Target, molybdopterin converting factor subunit 1 from a Thermoplasmatota archaeon: MSEESEVLVKFFASARDIVGKKDLKMEIQQNWKVEDVLETIFKKYPELEEMEDQLLISVNKDRTKKNEVLKDGDEIAVMPPVTGG

Starting binder, a 94-residue minibinder: MSKEEAIKLLEEALKIFQEAQKAEGEEEMIKISKKVVEEARKALVMPIKGVRLIYAYAQGLLKIAEGKATKEEFKENINDLVYVAEVVINDVKQ

Predicted structure:
């Protein structure tokens, strides 16, 4: 029946402080990639967008997968350069 | 530095980071965090973005430990570092 997919977005260090939670389950559309997930997150948390080019992003601990189509249950890690103060 | 040397250096650092996950008490947390920073510093010979992130997280861990973090705060931060290190190791192996 449903083709709905859901991913887990994990927020590290200062990203966790900005979002206010360690992780977020997000429904995704067919053919979504990490960039679509990040666009959604950045609209809600623009402070994260300001550091976008400094973020380390992985899918299931694999950086090469960020350009691939996301699957149900994928884990996306958002790892900023600042851990806190 | 060769790819194999880089991986070995990172895996050695990861073992030290994993030791830090077991730290108990303020004195042990500070002591192991200094070791964590030193191990992360050794990895900086590799000119890749992920290694600088490991070092930043290691420095953050020491700052937390010196700021009298709770055990829970310390564990959260060291678990972050371990996760980041694993991602970077995977990246280098490819």
């Amino acid at each position: 029946m449903s083709e709905e997919s859901e991913v887990l977005v994990k927020f590290f260090a200062s990203a966790r402080d900005i979002v206010g939670k360690k992780d977020l389950k997000m429904e995704i559309q067919q053919n979504w990639k990490v960039e679509d997930v990040l666009e959604t997150i950045f609209k809600k948390y623009p402070e994260l967008e300001e550091m976008e080019d400094q973020l380390l992003i992985s899918v299931n601990k694999d950086r090469t997968k960020k350009n691939e189509v996301l699957k149900d249950g994928d884990e996306i890690a958002v790892m900023p350069p600042v851990t806190g103060g | 530095m060769s790819k194999e040397e880089a991986i070995k250096l990172l895996e050695e650092a990861l073992k030290i980071f994993q030791e830090a996950q077991k730290a108990e008490g303020e004195e042990e947390m500070i002591k192991i965090s200094k070791k964590v920073v030193e191990e992360a510093r050794k990895a900086l010979v590799m000119p890749i973005k992920g290694v600088r992130l490991i070092y930043a997280y290691a420095q953050g861990l020491l700052k937390i430990a010196e700021g009298k973090a709770t055990k829970e705060e310390f564990k959260e931060n060291i678990n972050d570092l371990v996760y980041v290190a694993e991602v970077v190791i995977n990246d280098v192996k490819q």

The target site combined nonpolar residues (Phe12, Ala13, Leu56, Met79, Pro81, Val82) with charged ones (Arg16, Asp17, Lys22, Lys61, Asp62, Arg63, Glu75). The binder met it mainly through helix 3, bearing Leu53 and Tyr57, and helix 4, bearing Asp80, Tyr83 and Val87. None of these binders was made or assayed; all structures and binding effects are predictions. Each round mutated the current lead, initially the starting binder, and was compared with it. Residues below are the binder's unless assigned to the target.

Round 1 introduced V87I and N90D in helix 4, and computed binding went down. Ile87 kept the valine's contacts with target Ser58, Lys61, Arg63 and Met79. Asp90 lost the asparagine's hydrogen bond to the target Lys61 backbone and brought a negative charge near target Asp62, a plausible source of repulsion.

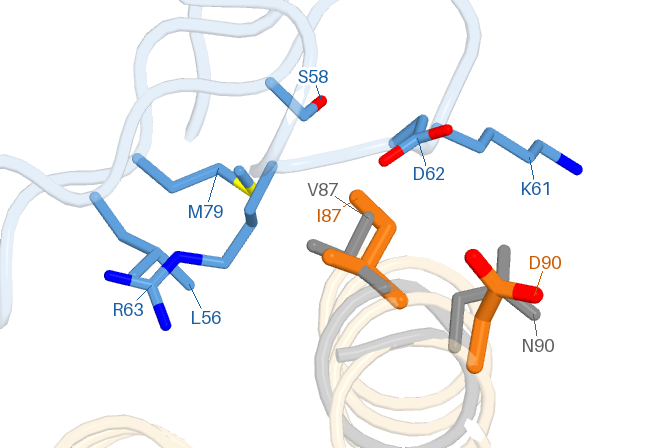
V87I and N90D near target Lys61, Asp62, Arg63 and Met79, with old side chains gray, new ones orange and target residues blue. These views use one predicted model apiece and draw its polar contacts as dashes; a bond that most other predictions lack is treated as absent in the text.

With Y57Q and V84A in round 2, the modelled interface deteriorated sharply. Tyr57 had rested against target Phe12 and Ala13 and hydrogen-bonded to the target Pro80 backbone, whereas glutamine held no lasting contact. Ala84, in helix 4, only grazed target Met79, which valine had covered. Both mutations probably left nonpolar surface poorly filled.

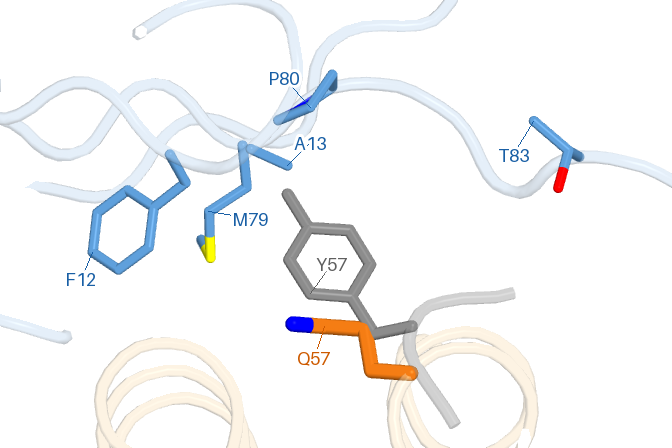
Y57Q with target Phe12, Ala13 and Pro80.

Round 3 paired L53Q with V87G and gave a far poorer predicted binder. The binder could not be placed reliably, so its new contacts were unknown. Leu53 had lain against target Leu56, Met79 and Pro81, and the pair presumably removed hydrophobic support from both helices.

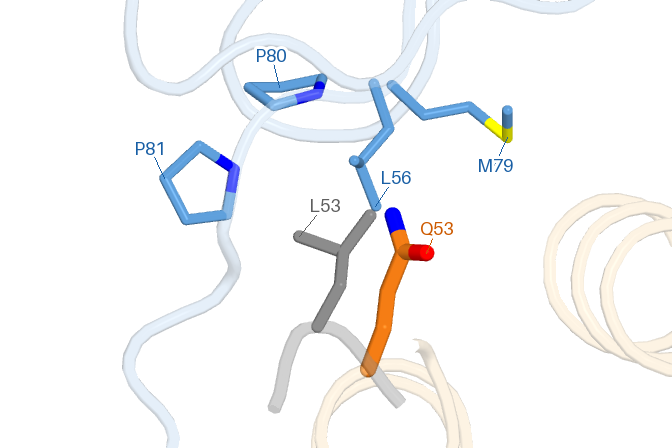
L53Q with target Leu56, Met79 and Pro81.

In round 4, L53H and K63P, both in helix 3, left computed binding about level, and the lead was retained. His53 touched only target Leu56, while Tyr57 gained target Val82, perhaps in compensation. Position 63 engaged the target with neither side chain.

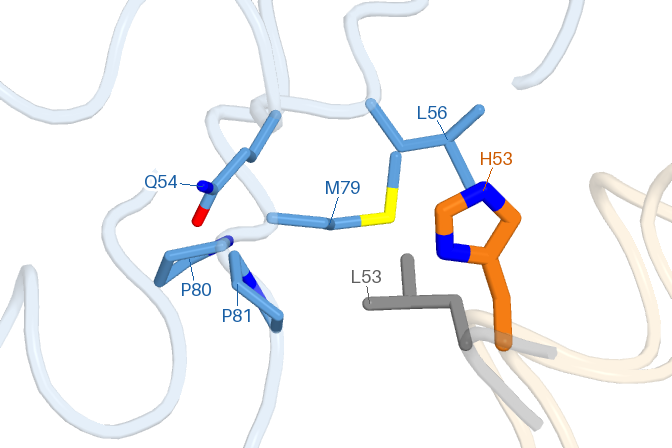
L53H with target Leu56, Met79 and Pro81.

After D80Y and Y83Q in round 5, computed binding fell steeply, and the binding mode became uncertain. Asp80 had touched target Phe12 and formed a salt bridge with target Arg16. Tyr83 had spanned target Phe12, Lys61, Glu75 and Ala77, hydrogen-bonding to that glutamate. Glutamine probably could not replace the ring's broad surface.

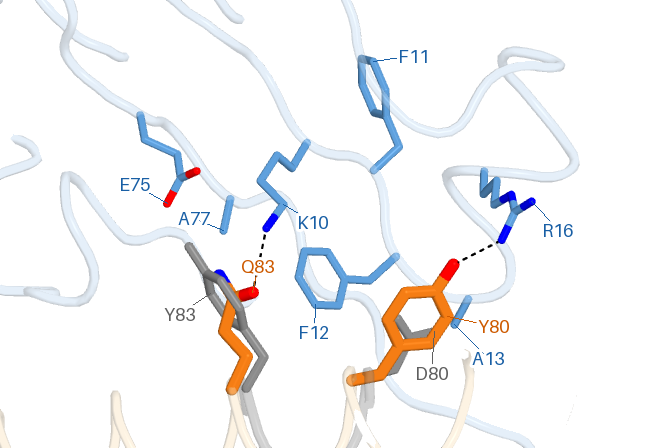
Y83Q and D80Y with target Phe12, Arg16, Glu75 and Ala77.

Round 6 combined D80Y with the loop mutation K49Y; the modelled interface neither improved nor deteriorated appreciably, and the lead stood. Tyr80 gave up the salt bridge but lay against target Phe12 and Ala13. Tyr49 reached target Leu56, where lysine had only brushed target Asp53. This tolerance pointed to Y83Q as the larger problem in round 5, although Tyr49 might have masked a cost.

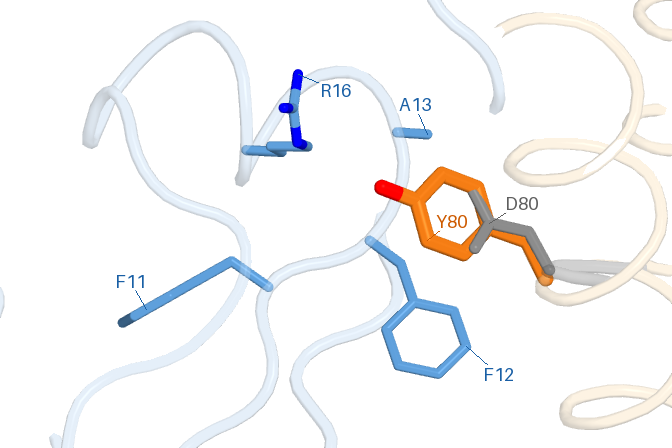
D80Y with target Phe12, Ala13 and Arg16.

D80T and Y83R, in round 7, produced a much poorer predicted binder. Again no dependable placement emerged. Arginine could in principle pair with target Glu75, but it lacks tyrosine's ring and might have been repelled by target Lys61. Threonine also removed the charge facing target Arg16.

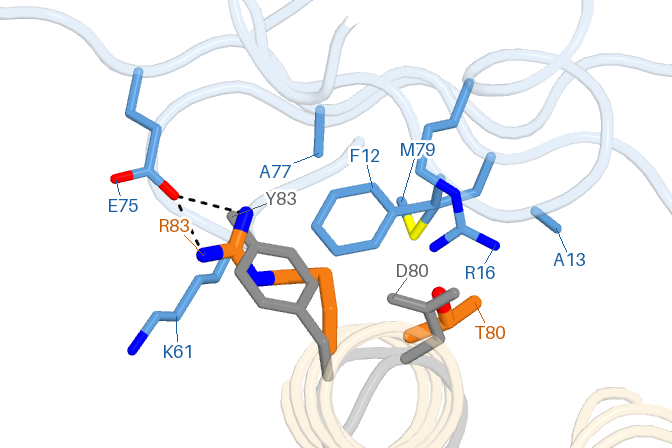
Y83R and D80T with target Phe12, Arg16, Lys61 and Glu75.

Round 8 made L53G and V84A, and the modelled interface deteriorated severely. Only faint contacts remained, from Gly53 to target Pro81 and from Ala84 to target Met79, and Tyr57 lost target Phe12. Since histidine had been tolerated at 53, some bulk there may have mattered more than leucine itself, though V84A shared the blame.

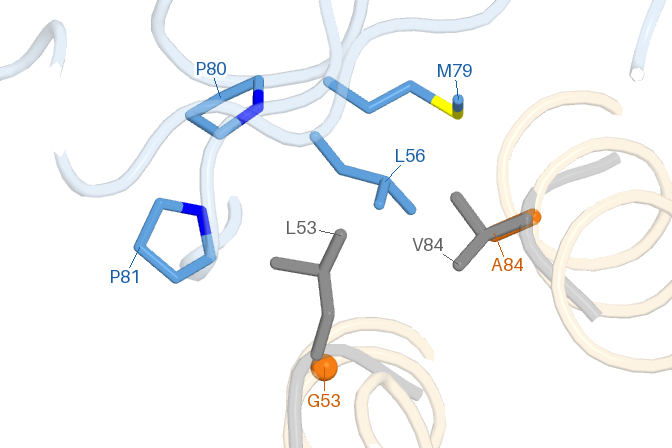
L53G and V84A with target Leu56, Met79 and Pro81.

With K49E and G60R in round 9, computed binding went up, and this design became the current lead. Gly60, in helix 3, had scarcely reached target Thr83. Arginine extended across target Ala13 and formed a salt bridge with target Asp17, apparently outweighing the nearby positive charge of target Arg16. Glu49 made no persistent contact, so Arg60 was the likelier contributor.

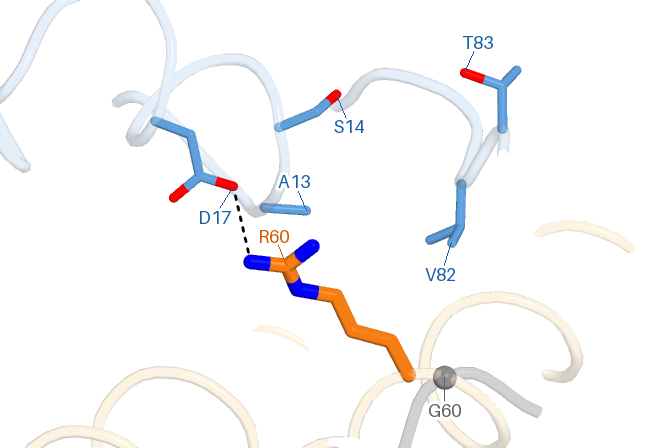
G60R with target Ala13, Asp17 and Thr83.

Round 10 brought R60I and N90Q, which left computed binding essentially unchanged and were not kept. Ile60 lost the arginine's contacts, and Gln90 exchanged the hydrogen bond to the target Lys61 backbone for contact with target Asp62. The binder shifted, breaking the Tyr57 hydrogen bond but bringing Arg52 and Leu53 against target Val82, which may have offset the losses.

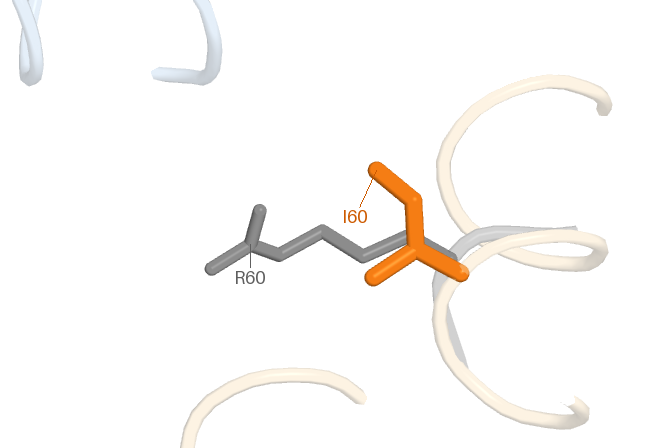
R60I, with the old binder superimposed on the new pose and no target residue near enough to draw.

In round 11, A56Q and E76D gave a better predicted binder, which took over as the current lead. In helix 3, Gln56 kept alanine's contact with target Val82 and added a hydrogen bond to its backbone. In helix 4, the shorter Asp76 formed a salt bridge with target Lys22, where glutamate had paired with target Arg16. Glu72 also engaged target Lys22, and Glu49 reached target Arg63. Either mutation could have supplied the gain.

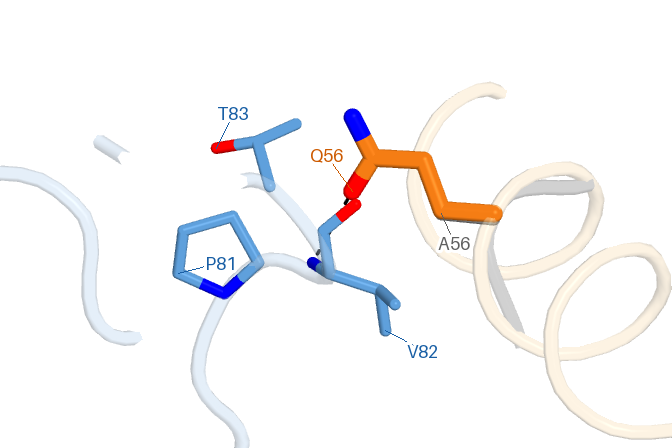
A56Q with target Pro81, Val82 and Thr83.

Y83L and Q94F followed in round 12, and computed binding dropped heavily. Leu83 retained only target Phe12, losing the hydrogen bond to target Glu75 and the rest of tyrosine's reach. At the C-terminus, phenylalanine could not reproduce glutamine's hydrogen bonds to target Asp62 and Thr64. Hydrophobicity alone seemed insufficient at these partly polar sites.

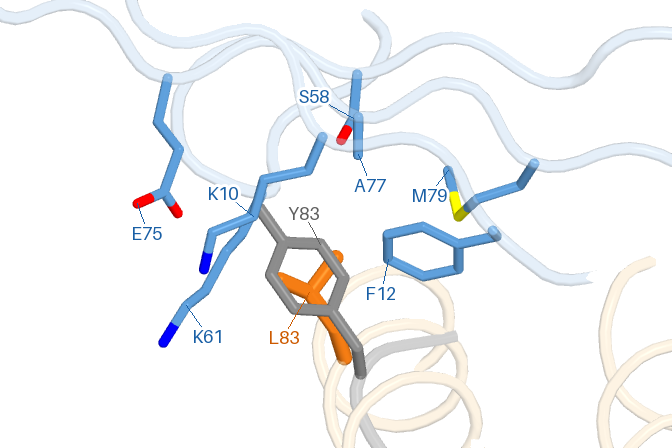
Y83L with target Phe12, Lys61, Glu75 and Ala77.

Round 13, with Q56E and Y57K, yielded a far poorer predicted binder. Glu56 stayed against target Val82 and hydrogen-bonded to the target Thr83 backbone instead. Lys57 merely skimmed target Ala13, and Leu53 lost target Leu56 and Pro81. As in round 2, a flexible polar chain appeared to be a poor substitute for the ring.

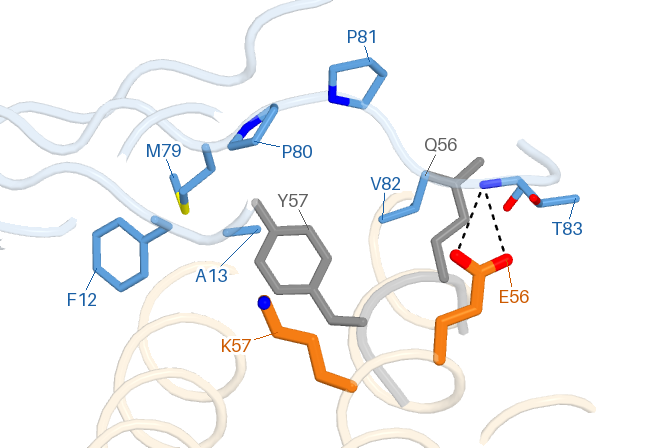
Y57K and Q56E with target Phe12, Ala13, Val82 and Thr83.

In round 14, Y83N and E86R caused the modelled interface to deteriorate. Asn83, like leucine, reached only target Phe12. Arg86, also in helix 4, still touched target Lys61 but replaced glutamate's salt bridge with a like charge. Both changes plausibly contributed.

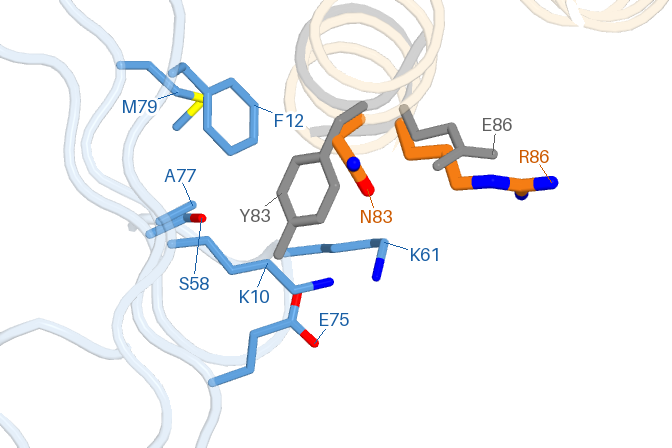
Y83N and E86R with target Phe12, Lys61 and Glu75.

Round 15 introduced Y57F and R60M, and computed binding went down sharply. Phe57 preserved the ring contacts but, lacking a hydroxyl, lost the hydrogen bond to the target Pro80 backbone. Met60 kept only target Val82, forfeiting the salt bridge to target Asp17, and the Gln56 hydrogen bond also disappeared. These polar links probably mattered in this pose; round 10 had absorbed similar losses, but with a shifted binder.

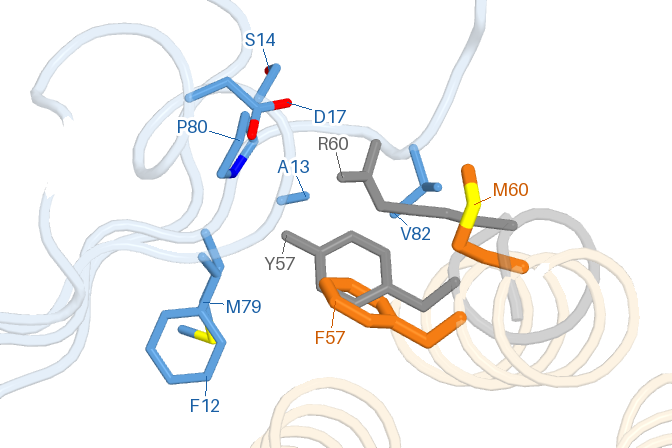
Y57F and R60M with target Phe12, Asp17, Pro80 and Val82.

Q56K and V87L, in round 16, made a poorer predicted binder. Lys56 touched target Val82 without the backbone hydrogen bond. Leu87 kept valine's partners, but Tyr83 moved from target Lys10 and Glu75 toward target Ser58 and Met79, possibly nudged by the larger neighbor.

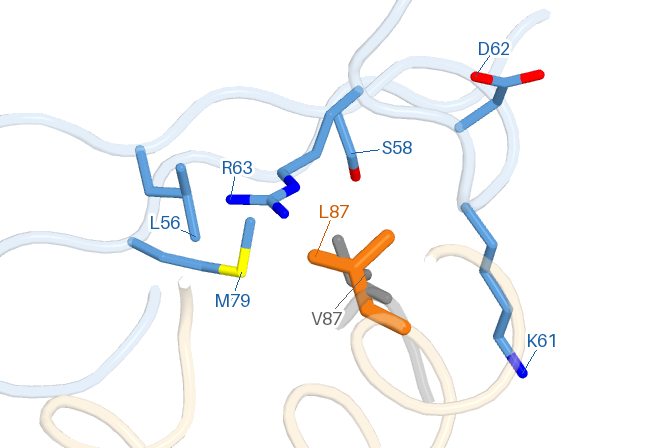
V87L with target Ser58, Lys61, Arg63 and Met79.

The best design overall was the round 11 lead, carrying K49E, A56Q, G60R and E76D. It was a far better predicted binder than the starting design, and its interface was modelled with confidence.

Final binder: MSKEEAIKLLEEALKIFQEAQKAEGEEEMIKISKKVVEEARKALVMPIEGVRLIYQYAQRLLKIAEGKATKEEFKDNINDLVYVAEVVINDVKQ

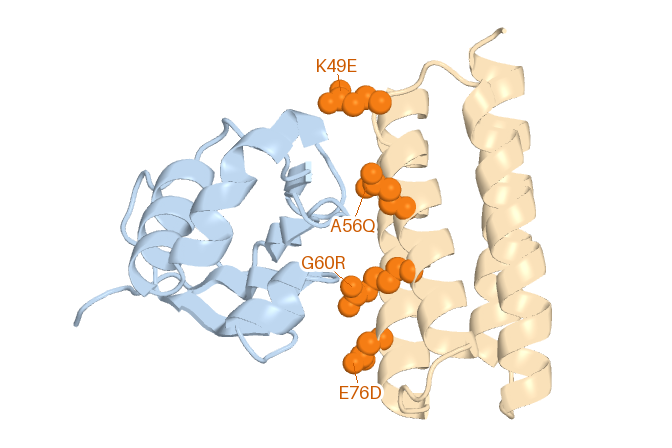
The final complex, with the target pale blue, the binder pale orange and side chains differing from the start as orange spheres.

The predictions favored a binder built around Tyr57 and Tyr83, with both rings against target Phe12 and hydrogen bonds to the target's Pro80 backbone and Glu75, respectively. Every design replacing either tyrosine fared worse, although each also carried a second mutation. Around them, the models favored Leu53 or comparable bulk near target Leu56 and Pro81, and valines at 84 and 87 against target Met79.

At the edges, the predictions favored complementary charge: Arg60 for target Asp17, and acids at 72 and 76 for target Lys22, at 86 for target Lys61, and at 49 and 91 for target Arg63. Asp80 paired with target Arg16, though it and Arg60 were each replaceable in one context. Neutral amides at 56, 90 and 94 suited the target's backbone and polar groups. The models argued against losing either tyrosine, shrinking the hydrophobic contacts to glycine or alanine, and placing like charges beside target Lys61 or Asp62, and gave no support for enlarging Val87.